# Reading the interface of a minibinder, mutant by mutant

The target is a surface-adhesin protein E-like domain-containing protein from an unclassified Dysgonomonas.

Target sequence: MHKILFSFVFIFTTFLTYAQNTIDDKWKLFAVTEDGVEVYLDTTSIKRVNNEYRVLSKKVYATALAKENYKETFVAAFSKTEKKPEKVAKKMKRWDDLAYTIVEYSFDCLNKRFRTLTITDYSSKNKEIVKTKTPKNRGWTNIEGDDMGDLMRFFVCDYEQ

Starting binder: VTEEDVRELEELAERYARARGRERERVVLEFVARYEAITGRRPPSSYSSPAEMIEDILARFRGLLVELLGEE

Folding the sequences together gives this model.
Amino acid sequence: MHKILFSFVFIFTTFLTYAQNTIDDKWKLFAVTEDGVEVYLDTTSIKRVNNEYRVLSKKVYATALAKENYKETFVAAFSKTEKKPEKVAKKMKRWDDLAYTIVEYSFDCLNKRFRTLTITDYSSKNKEIVKTKTPKNRGWTNIEGDDMGDLMRFFVCDYEQ
Amino acid sequence: VTEEDVRELEELAERYARARGRERERVVLEFVARYEAITGRRPPSSYSSPAEMIEDILARFRGLLVELLGEE
Repeated sequence: MHKILFSFVFIFTTFLTYAQNTIDDKWKLFAVTEDGVEVYLDTTSIKRVNNEYRVLSKKVYATALAKENYKETFVAAFSKTEKKPEKVAKKMKRWDDLAYTIVEYSFDCLNKRFRTLTITDYSSKNKEIVKTKTPKNRGWTNIEGDDMGDLMRFFVCDYEQ
Repeated sequence: VTEEDVRELEELAERYARARGRERERVVLEFVARYEAITGRRPPSSYSSPAEMIEDILARFRGLLVELLGEE
């Protein structure tokens, strides 16, 4: 009886500790991808700028496969124009300690569309690896009927209601 | 990746932004095929939706173009 009760409390406590150690209180989990990317939304970061709503998303590369897949996108893209593998490998060293990415989105709530404003990759020590700012003239992506996009739209666009 | 590669993907993303129903699925397939033609690989299973995939790939490839130019 006492051992079962203590084990239940320990398991329950461990679960709560694990949840807090993986995310900040402001980050709400929205998805986990097949390769283990955890996608969060910071609902406390929501702000209106003109007729758009901006929000931060966090992508945690929780598995070695998720990290490898992310890096392989860059390796493949670099290798299109750089023929020497050692030069590609040198460029890739900045991502050796990749832990997560912060994405800034803008939502057009009326037209059910969004776009990326910035993407910033971070190390496990919270150091900026690279920051990409998208051009202002880039168009919008329709999220109507996109399951994750609709979930994010509901949270972002209902913020002021 | 080249400027031309990114423009082709951006044109597909603009079609996706206007697409509805089955056309959305066709545009995603074209985007995946063009991505594979550029990189030699299909996009990884790192995305929770087609919209997220398209936005992430475009932002990343634009960042790569800046990185390539910035190292000159």

Every structure and outcome here is a computed prediction, untested by experiment.

## S48G + A59L + L68I

How does the starting binder respond to a loop glycine and two aliphatic substitutions in helix 3?

Prediction: The combination is expected to help, and it becomes the reference, the design on which further mutants are built and judged. Binder Ala59 meets only target Ile119, whereas Leu59 also reaches Thr116 and Thr134, plausibly filling that surface better. Binder positions 48 and 68 loosen their hold on target Met148 and Phe78, respectively. No single substitution can take the credit.

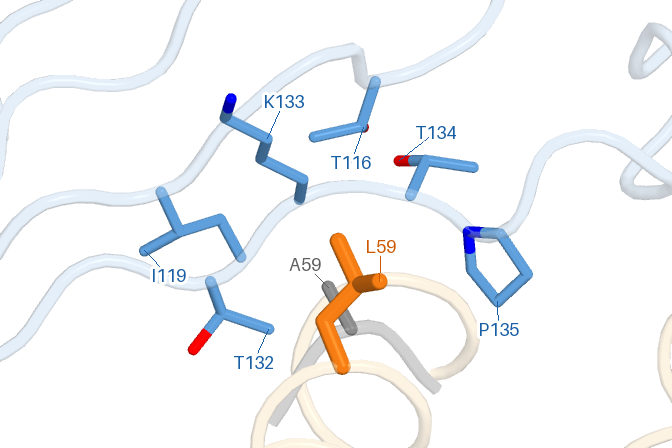
A59L near target Thr116, Ile119 and Thr134, with the old side chain gray, the new one orange and target residues blue. These views use one predicted model apiece and draw its polar contacts as dashes; the description keeps to bonds found in a majority of the models.

## D56E + R60P + E67D

What if helix 3 changes the lengths of two acids and takes a proline?

Prediction: This is expected to hurt. Binder Arg60 hydrogen-bonds to target Tyr70, lies against Tyr70, Phe74 and Ile119, and forms a salt bridge with Asp121. Proline keeps only Phe74 and may strain the helix. Binder Glu56 and Asp67 pair with target Lys59 and Arg94, apparently without compensating.

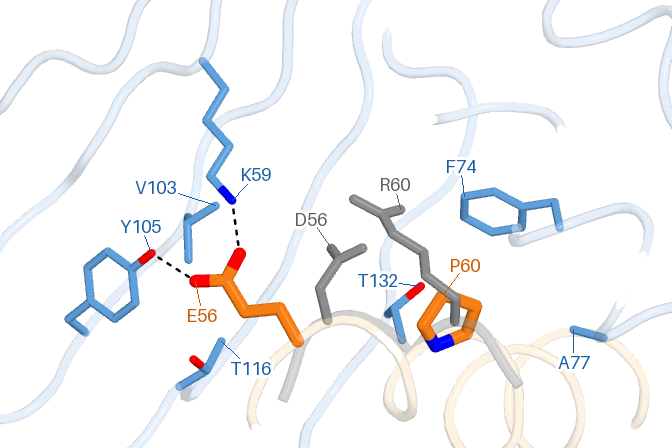
R60P and D56E with target Lys59, Phe74 and Tyr105.

## L59S + R60H

Can serine and histidine serve side by side in helix 3?

Prediction: They are expected to hurt badly. The mutant cannot be placed reliably on the target, so its contacts are unknown. Serine probably gives up the leucine's packing, while histidine, shorter than arginine and mostly neutral, is a poor partner for target Asp121.

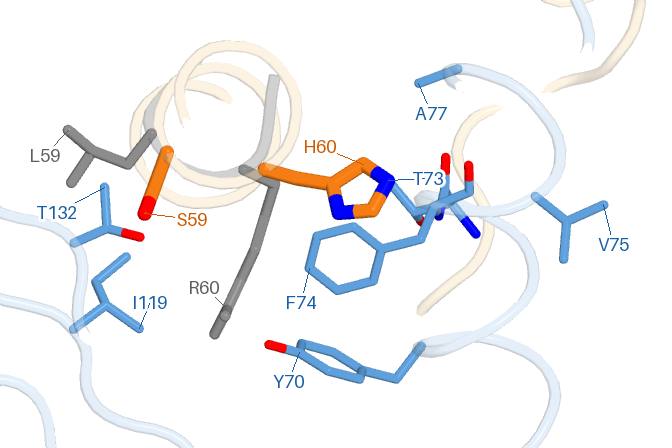
R60H and L59S, laid onto the reference's pose, near target Tyr70, Phe74 and Ile119.

## A17Y + S45Y + R60M

What comes of tyrosines in helix 1 and the loop before helix 3, with methionine at 60?

Prediction: The set is expected to hurt greatly, and no dependable complex emerges. Methionine offers arginine's greasy length without its charged tip. The tyrosines may also crowd places where binder Ala17 and Ser45 make backbone hydrogen bonds with target Asn142 and Asp35.

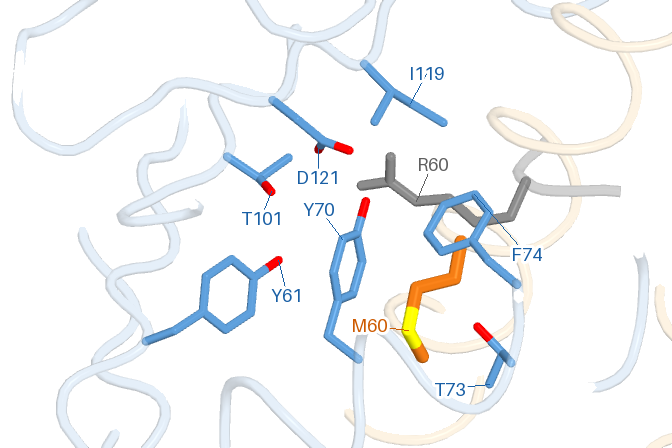
R60M among target Tyr70, Phe74, Ile119 and Asp121.

## P44L + R60T + L69R

How does replacing a loop proline go with threonine and arginine in helix 3?

Prediction: Together they are expected to hurt severely, leaving the binding mode unresolved. In the reference, binder Pro44 rests on target Asn69 and binder Leu69 has no lasting partner. Threonine is probably too short to reproduce Arg60's contacts, and an arginine farther along the helix brings no rescue.

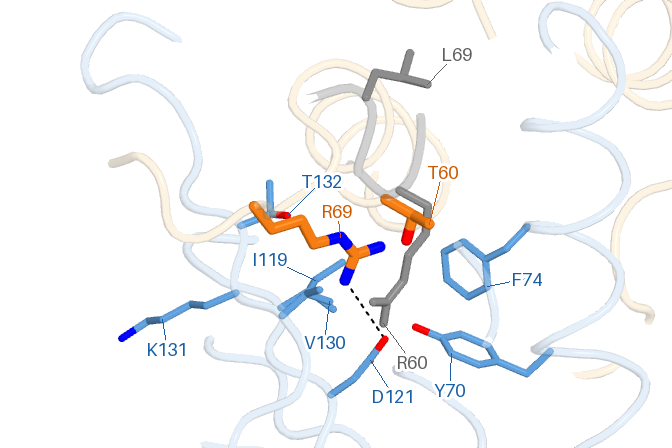
R60T and L69R with target Tyr70, Phe74, Asp121 and Val130.

## A19F + R60A + E67K

What about phenylalanine in the first loop, with alanine and a charge reversal in helix 3?

Prediction: This mutant is expected to hurt a great deal, and its placement is uncertain. Binder Ala19 and Glu67 only graze the target in the reference, so stripping the Arg60 side chain is the likeliest cause, though it is not tested alone.

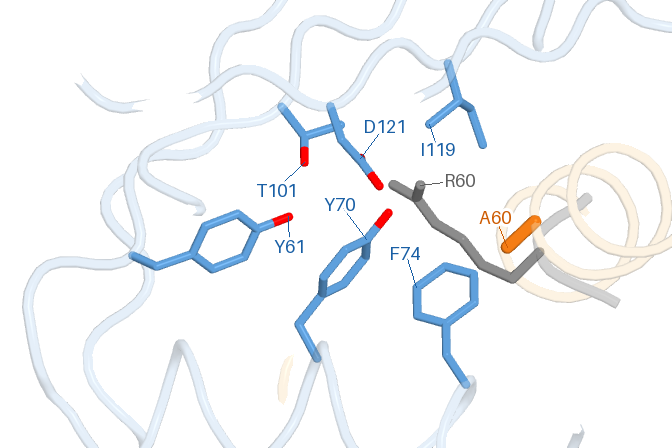
R60A beside target Tyr70, Phe74, Ile119 and Asp121.

## A51L + E67S

What happens when helix 3 gains a leucine near its start and a serine near its end?

Prediction: The pair is expected to help and is carried into the new reference. Binder Ala51 touches target Phe114; Leu51 adds packing against Thr141 and Asp146, and its backbone hydrogen-bonds to Asp146. The larger nonpolar side chain plausibly covers this patch more fully. Nearby, binder Ser49 gains a hydrogen bond to the same aspartate, while Ser67 gives up only glancing contacts.

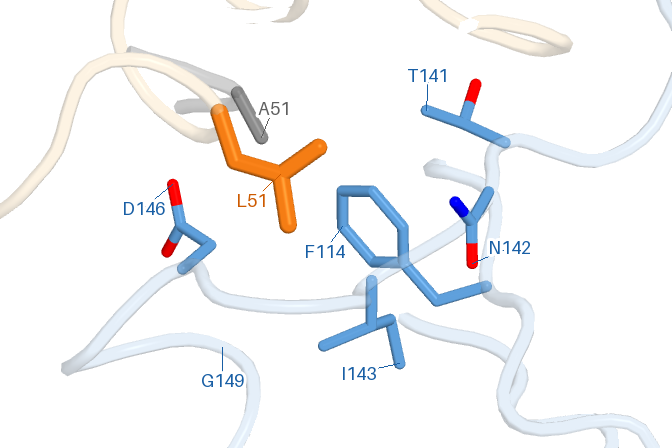
A51L with target Phe114, Thr141 and Asp146.

## A19L + R41H

How do leucine and histidine fare in the binder's connecting loops?

Prediction: They are expected to hurt sharply, with no trustworthy arrangement on the target. In the reference, binder Ala19 bonds through its backbone to target Asn142, and binder Arg41 leans on target Glu72. Leucine may disturb the first loop, and histidine may suit the acidic neighbor less well.

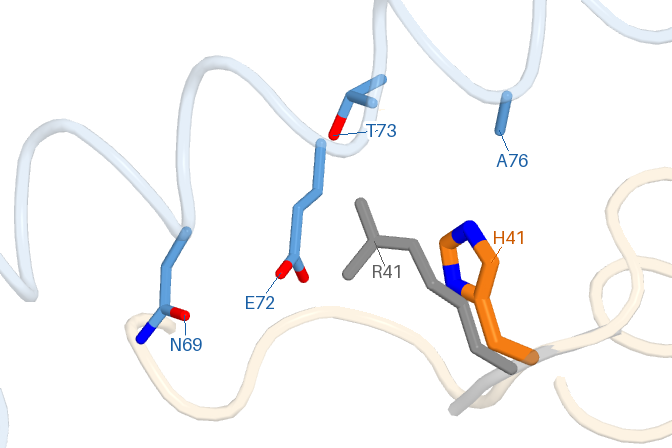
R41H near target Asn69, Glu72 and Thr73.

## A17N + R24N + T39A

What follows from asparagines in helices 1 and 2, plus alanine late in helix 2?

Prediction: These substitutions are expected to hurt. Binder Arg24 hydrogen-bonds to the target backbone at Asn142 and Glu144, whereas Asn24 holds no contact, probably for lack of reach. Binder Ala39 only brushes target Ala76, where threonine packs. Bonds from binder Asn17 to the backbone of target Trp140 and Asn142 seem not to offset these losses.

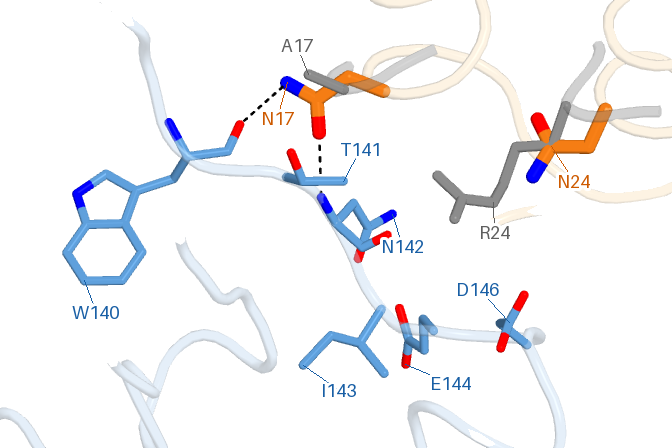
A17N and R24N along target Trp140, Asn142 and Glu144.

## V1L + A17F + L59Q

Suppose binder positions 1 and 17 grow while position 59 turns polar: what then?

Prediction: The change is expected to hurt heavily, though the contacts do not clearly explain why. Binder Leu1 and Phe17 keep their partners and add target Thr81 and Arg138, respectively. Binder Gln59 retains leucine's neighbors and bonds to target Thr134 and the Thr132 backbone. Burying its amide may be costly, as may the lost packing of binder Tyr16 on target Thr141.

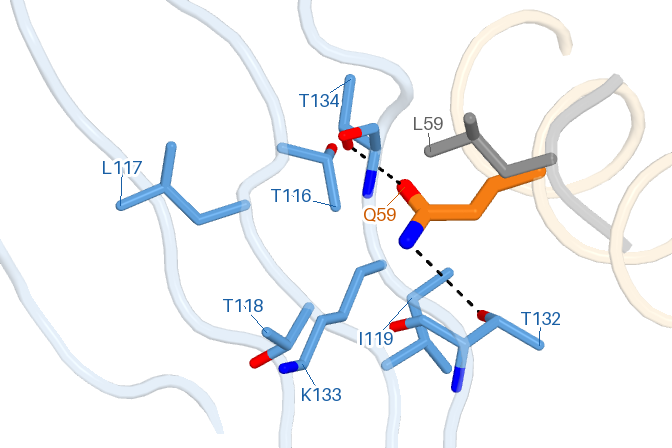
L59Q among target Thr116, Ile119, Thr132 and Thr134.

## S46D + E71T

What does an acid in the loop before helix 3 do, alongside threonine near the C-terminus?

Prediction: This pair is expected to hurt badly, and the binder finds no convincing position. Binder Ser46 hydrogen-bonds to target Asp35 in the reference, so aspartate would probably bring like charges together. Binder Glu71 only skims target Arg94, making its replacement a less likely cause.

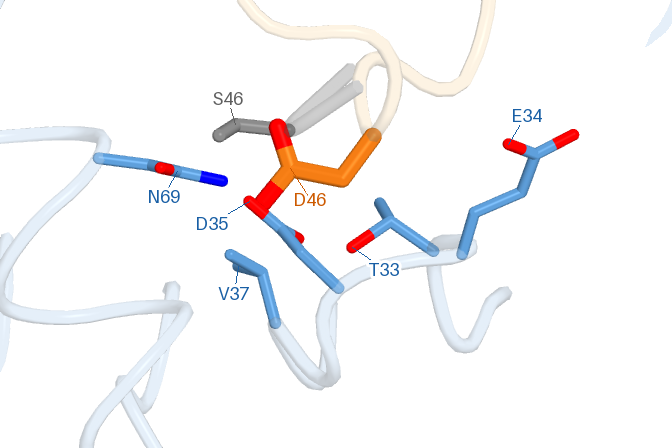
S46D, laid onto the reference's pose, near target Glu34 and Asp35.

## E55D + D56L

What if one acid in helix 3 shortens and its neighbor becomes leucine?

Prediction: Doing so is expected to hurt. Binder Asp55 preserves the glutamate's links to target Phe114, Thr116 and Arg138. Binder Leu56, however, trades a salt bridge with target Lys59 for packing against Val103 and Ile119, and binder Ser45 lets go of target Glu34 and Asp35. The nonpolar contact appears not to repay the polar losses.

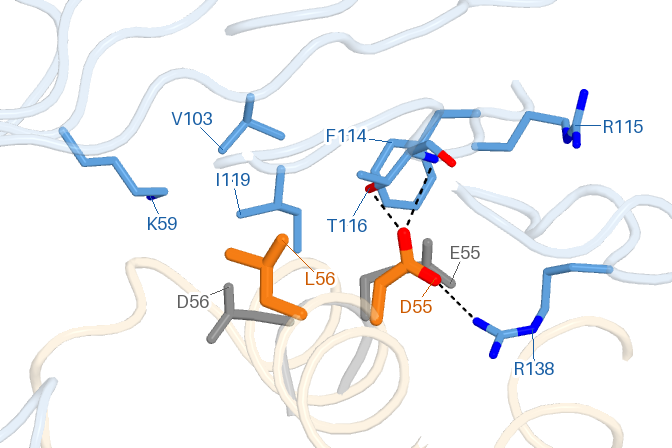
E55D and D56L with target Lys59, Val103, Thr116 and Arg138.

## V1A + L51A

How does the binder take to alanine at its N-terminus and back at position 51?

Prediction: The trimming is expected to hurt greatly. Binder Ala51 keeps target Phe114 but loses Thr141 and Asp146. Binder Ala1 keeps its backbone bond with target Ala77 without valine's packing. This fits a benefit from Leu51, although both positions change and the bridge from binder Asp56 to target Lys59 also disappears.

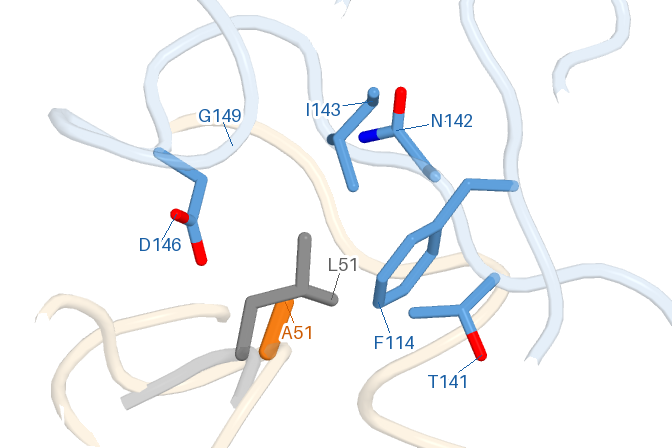
L51A beside target Phe114, Thr141 and Asp146.

## R24F + E71S + E72D

Does an aromatic ring suit helix 2, together with two substitutions at the binder's tail?

Prediction: The trio is expected to hurt. Binder Phe24 cannot donate arginine's side-chain hydrogen bonds to the backbone of target Asn142 and Glu144, and it merely grazes Asn142. The tail positions have little contact before or after, which points toward position 24, as with the earlier asparagine.

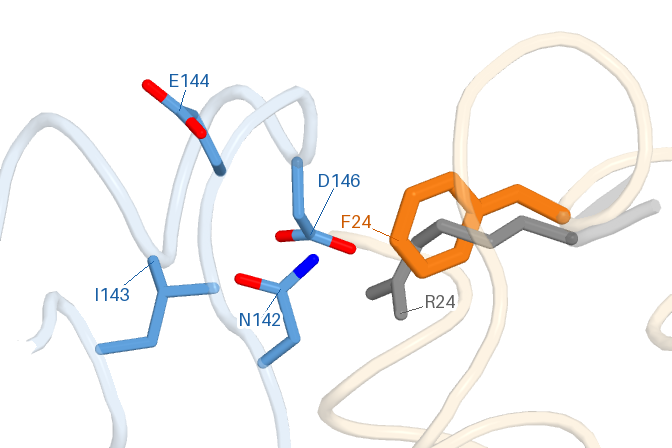
R24F near target Asn142 and Glu144.

## A13L + E55P

What results from leucine in helix 1 and proline in helix 3?

Prediction: They are expected to hurt severely. Binder Pro55 loses the glutamate's hydrogen bond to target Thr116 and salt bridge with Arg138, scarcely meets Phe114, and may distort its helix. Binder Leu13 and Glu10 now engage target Arg138, apparently too little to compensate.

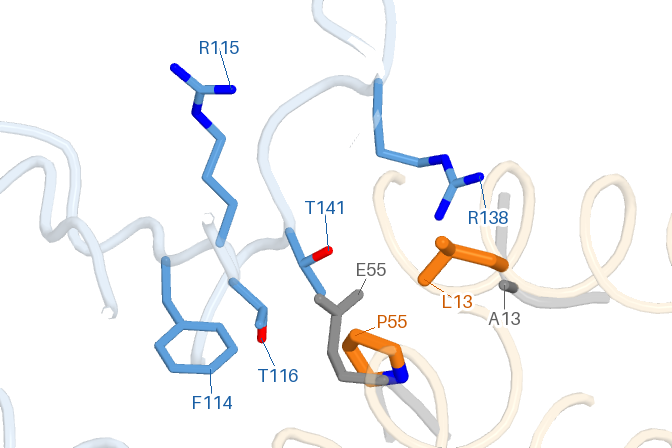
E55P and A13L with target Phe114, Thr116 and Arg138.

## A19G + S49D

What about glycine in the first loop and aspartate just before helix 3?

Prediction: This is expected to hurt a great deal, and no reliable complex remains to inspect. Binder Ser49 hydrogen-bonds to target Asp146 in the reference, so charge repulsion is a reasonable inference, echoing S46D. Glycine may also loosen the loop that meets target Asn142.

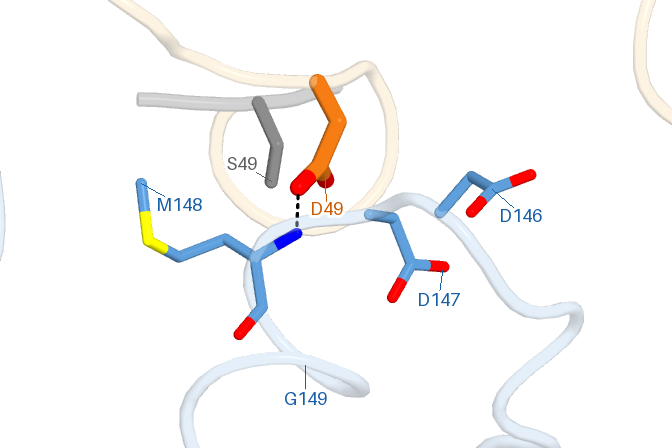
S49D beside target Asp146, Asp147 and Met148.

## R24Y + Y47N + L64V

How do tyrosine in helix 2, a loop asparagine and valine in helix 3 combine?

Prediction: As a group they are expected to hurt sharply, leaving the binder's position in doubt. Tyrosine probably cannot copy binder Arg24's bonds to the target backbone, and valine may fall short of target Phe74 and Phe78, where binder Leu64 sits. Binder Tyr47 has only light contacts to lose.

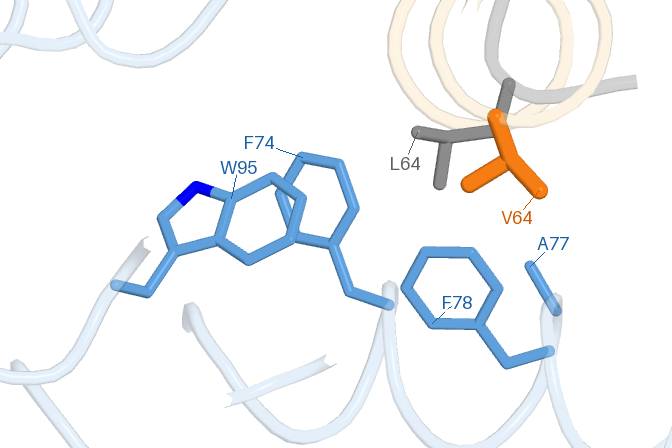
L64V near target Phe74, Phe78 and Trp95.

## V1S + R60V

What if the N-terminus turns polar and position 60 becomes valine?

Prediction: The exchange is expected to hurt. Binder Val60 lies against target Thr73 and Phe74 but lacks arginine's links to Tyr70, Ile119 and Asp121, suggesting that a small hydrophobe is insufficient here. Binder Ser1 also loses valine's packing and backbone bond with target Ala77.

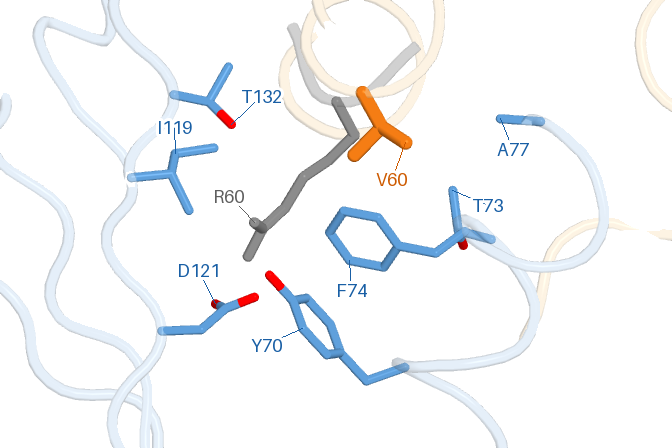
R60V with target Tyr70, Thr73, Phe74 and Asp121.

## V1Q + G48S

What is the effect of glutamine at the N-terminus, with serine restored at loop position 48?

Prediction: These are expected to hurt badly. Binder Gln1 no longer holds target Ala77, while binder Ser48, like glycine, only skims target Thr33 and Met148. Elsewhere, binder Glu52 stops packing against that methionine. The contacts do not fully account for so large a setback.

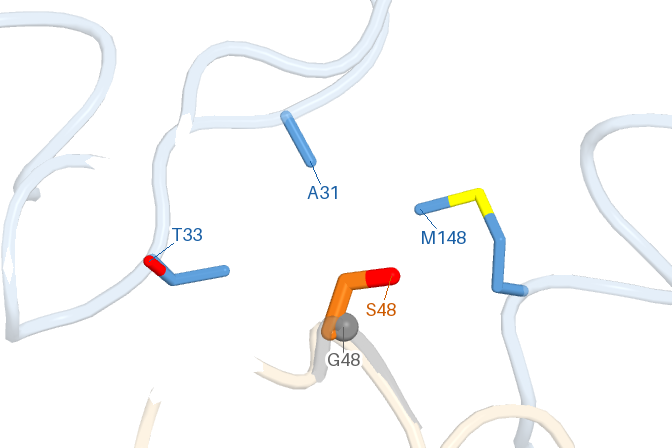
G48S near target Ala31, Thr33 and Met148.

## S48G + A51L + A59L + E67S + L68I

The best design overall carries these five substitutions and is predicted to improve on the start, with a confidently modelled interface.

Final binder: VTEEDVRELEELAERYARARGRERERVVLEFVARYEAITGRRPPSSYGSPLEMIEDILLRFRGLLVSILGEE

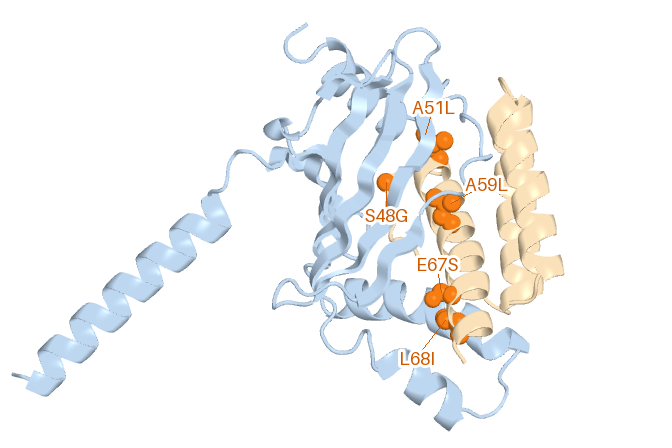
The final complex, with the target pale blue, the binder pale orange and side chains that differ from the start as orange spheres.

## What this target wants from a binder

The predictions favor an interface carried by helix 3, mixing nonpolar packing with well-placed charges. Leucine suits binder position 51 against target Phe114, position 59 against target Ile119, and position 64 against target Phe74 and Phe78. Binder Arg60 supplies both packing and a charge partner for target Asp121, and every mutant replacing it fares worse. Acids at binder positions 55 and 56 complement target Arg138 and Lys59.

Around that helix, the predictions favor binder Arg24 for reaching the target backbone, binder Val1 against target Ala77, and small, uncharged loop residues at 45, 46, 48 and 49. They disfavor acids facing target Asp35 and Asp146, proline within helix 3, and polar side chains at binder position 59. Because the substitutions always come in groups, each preference remains an inference.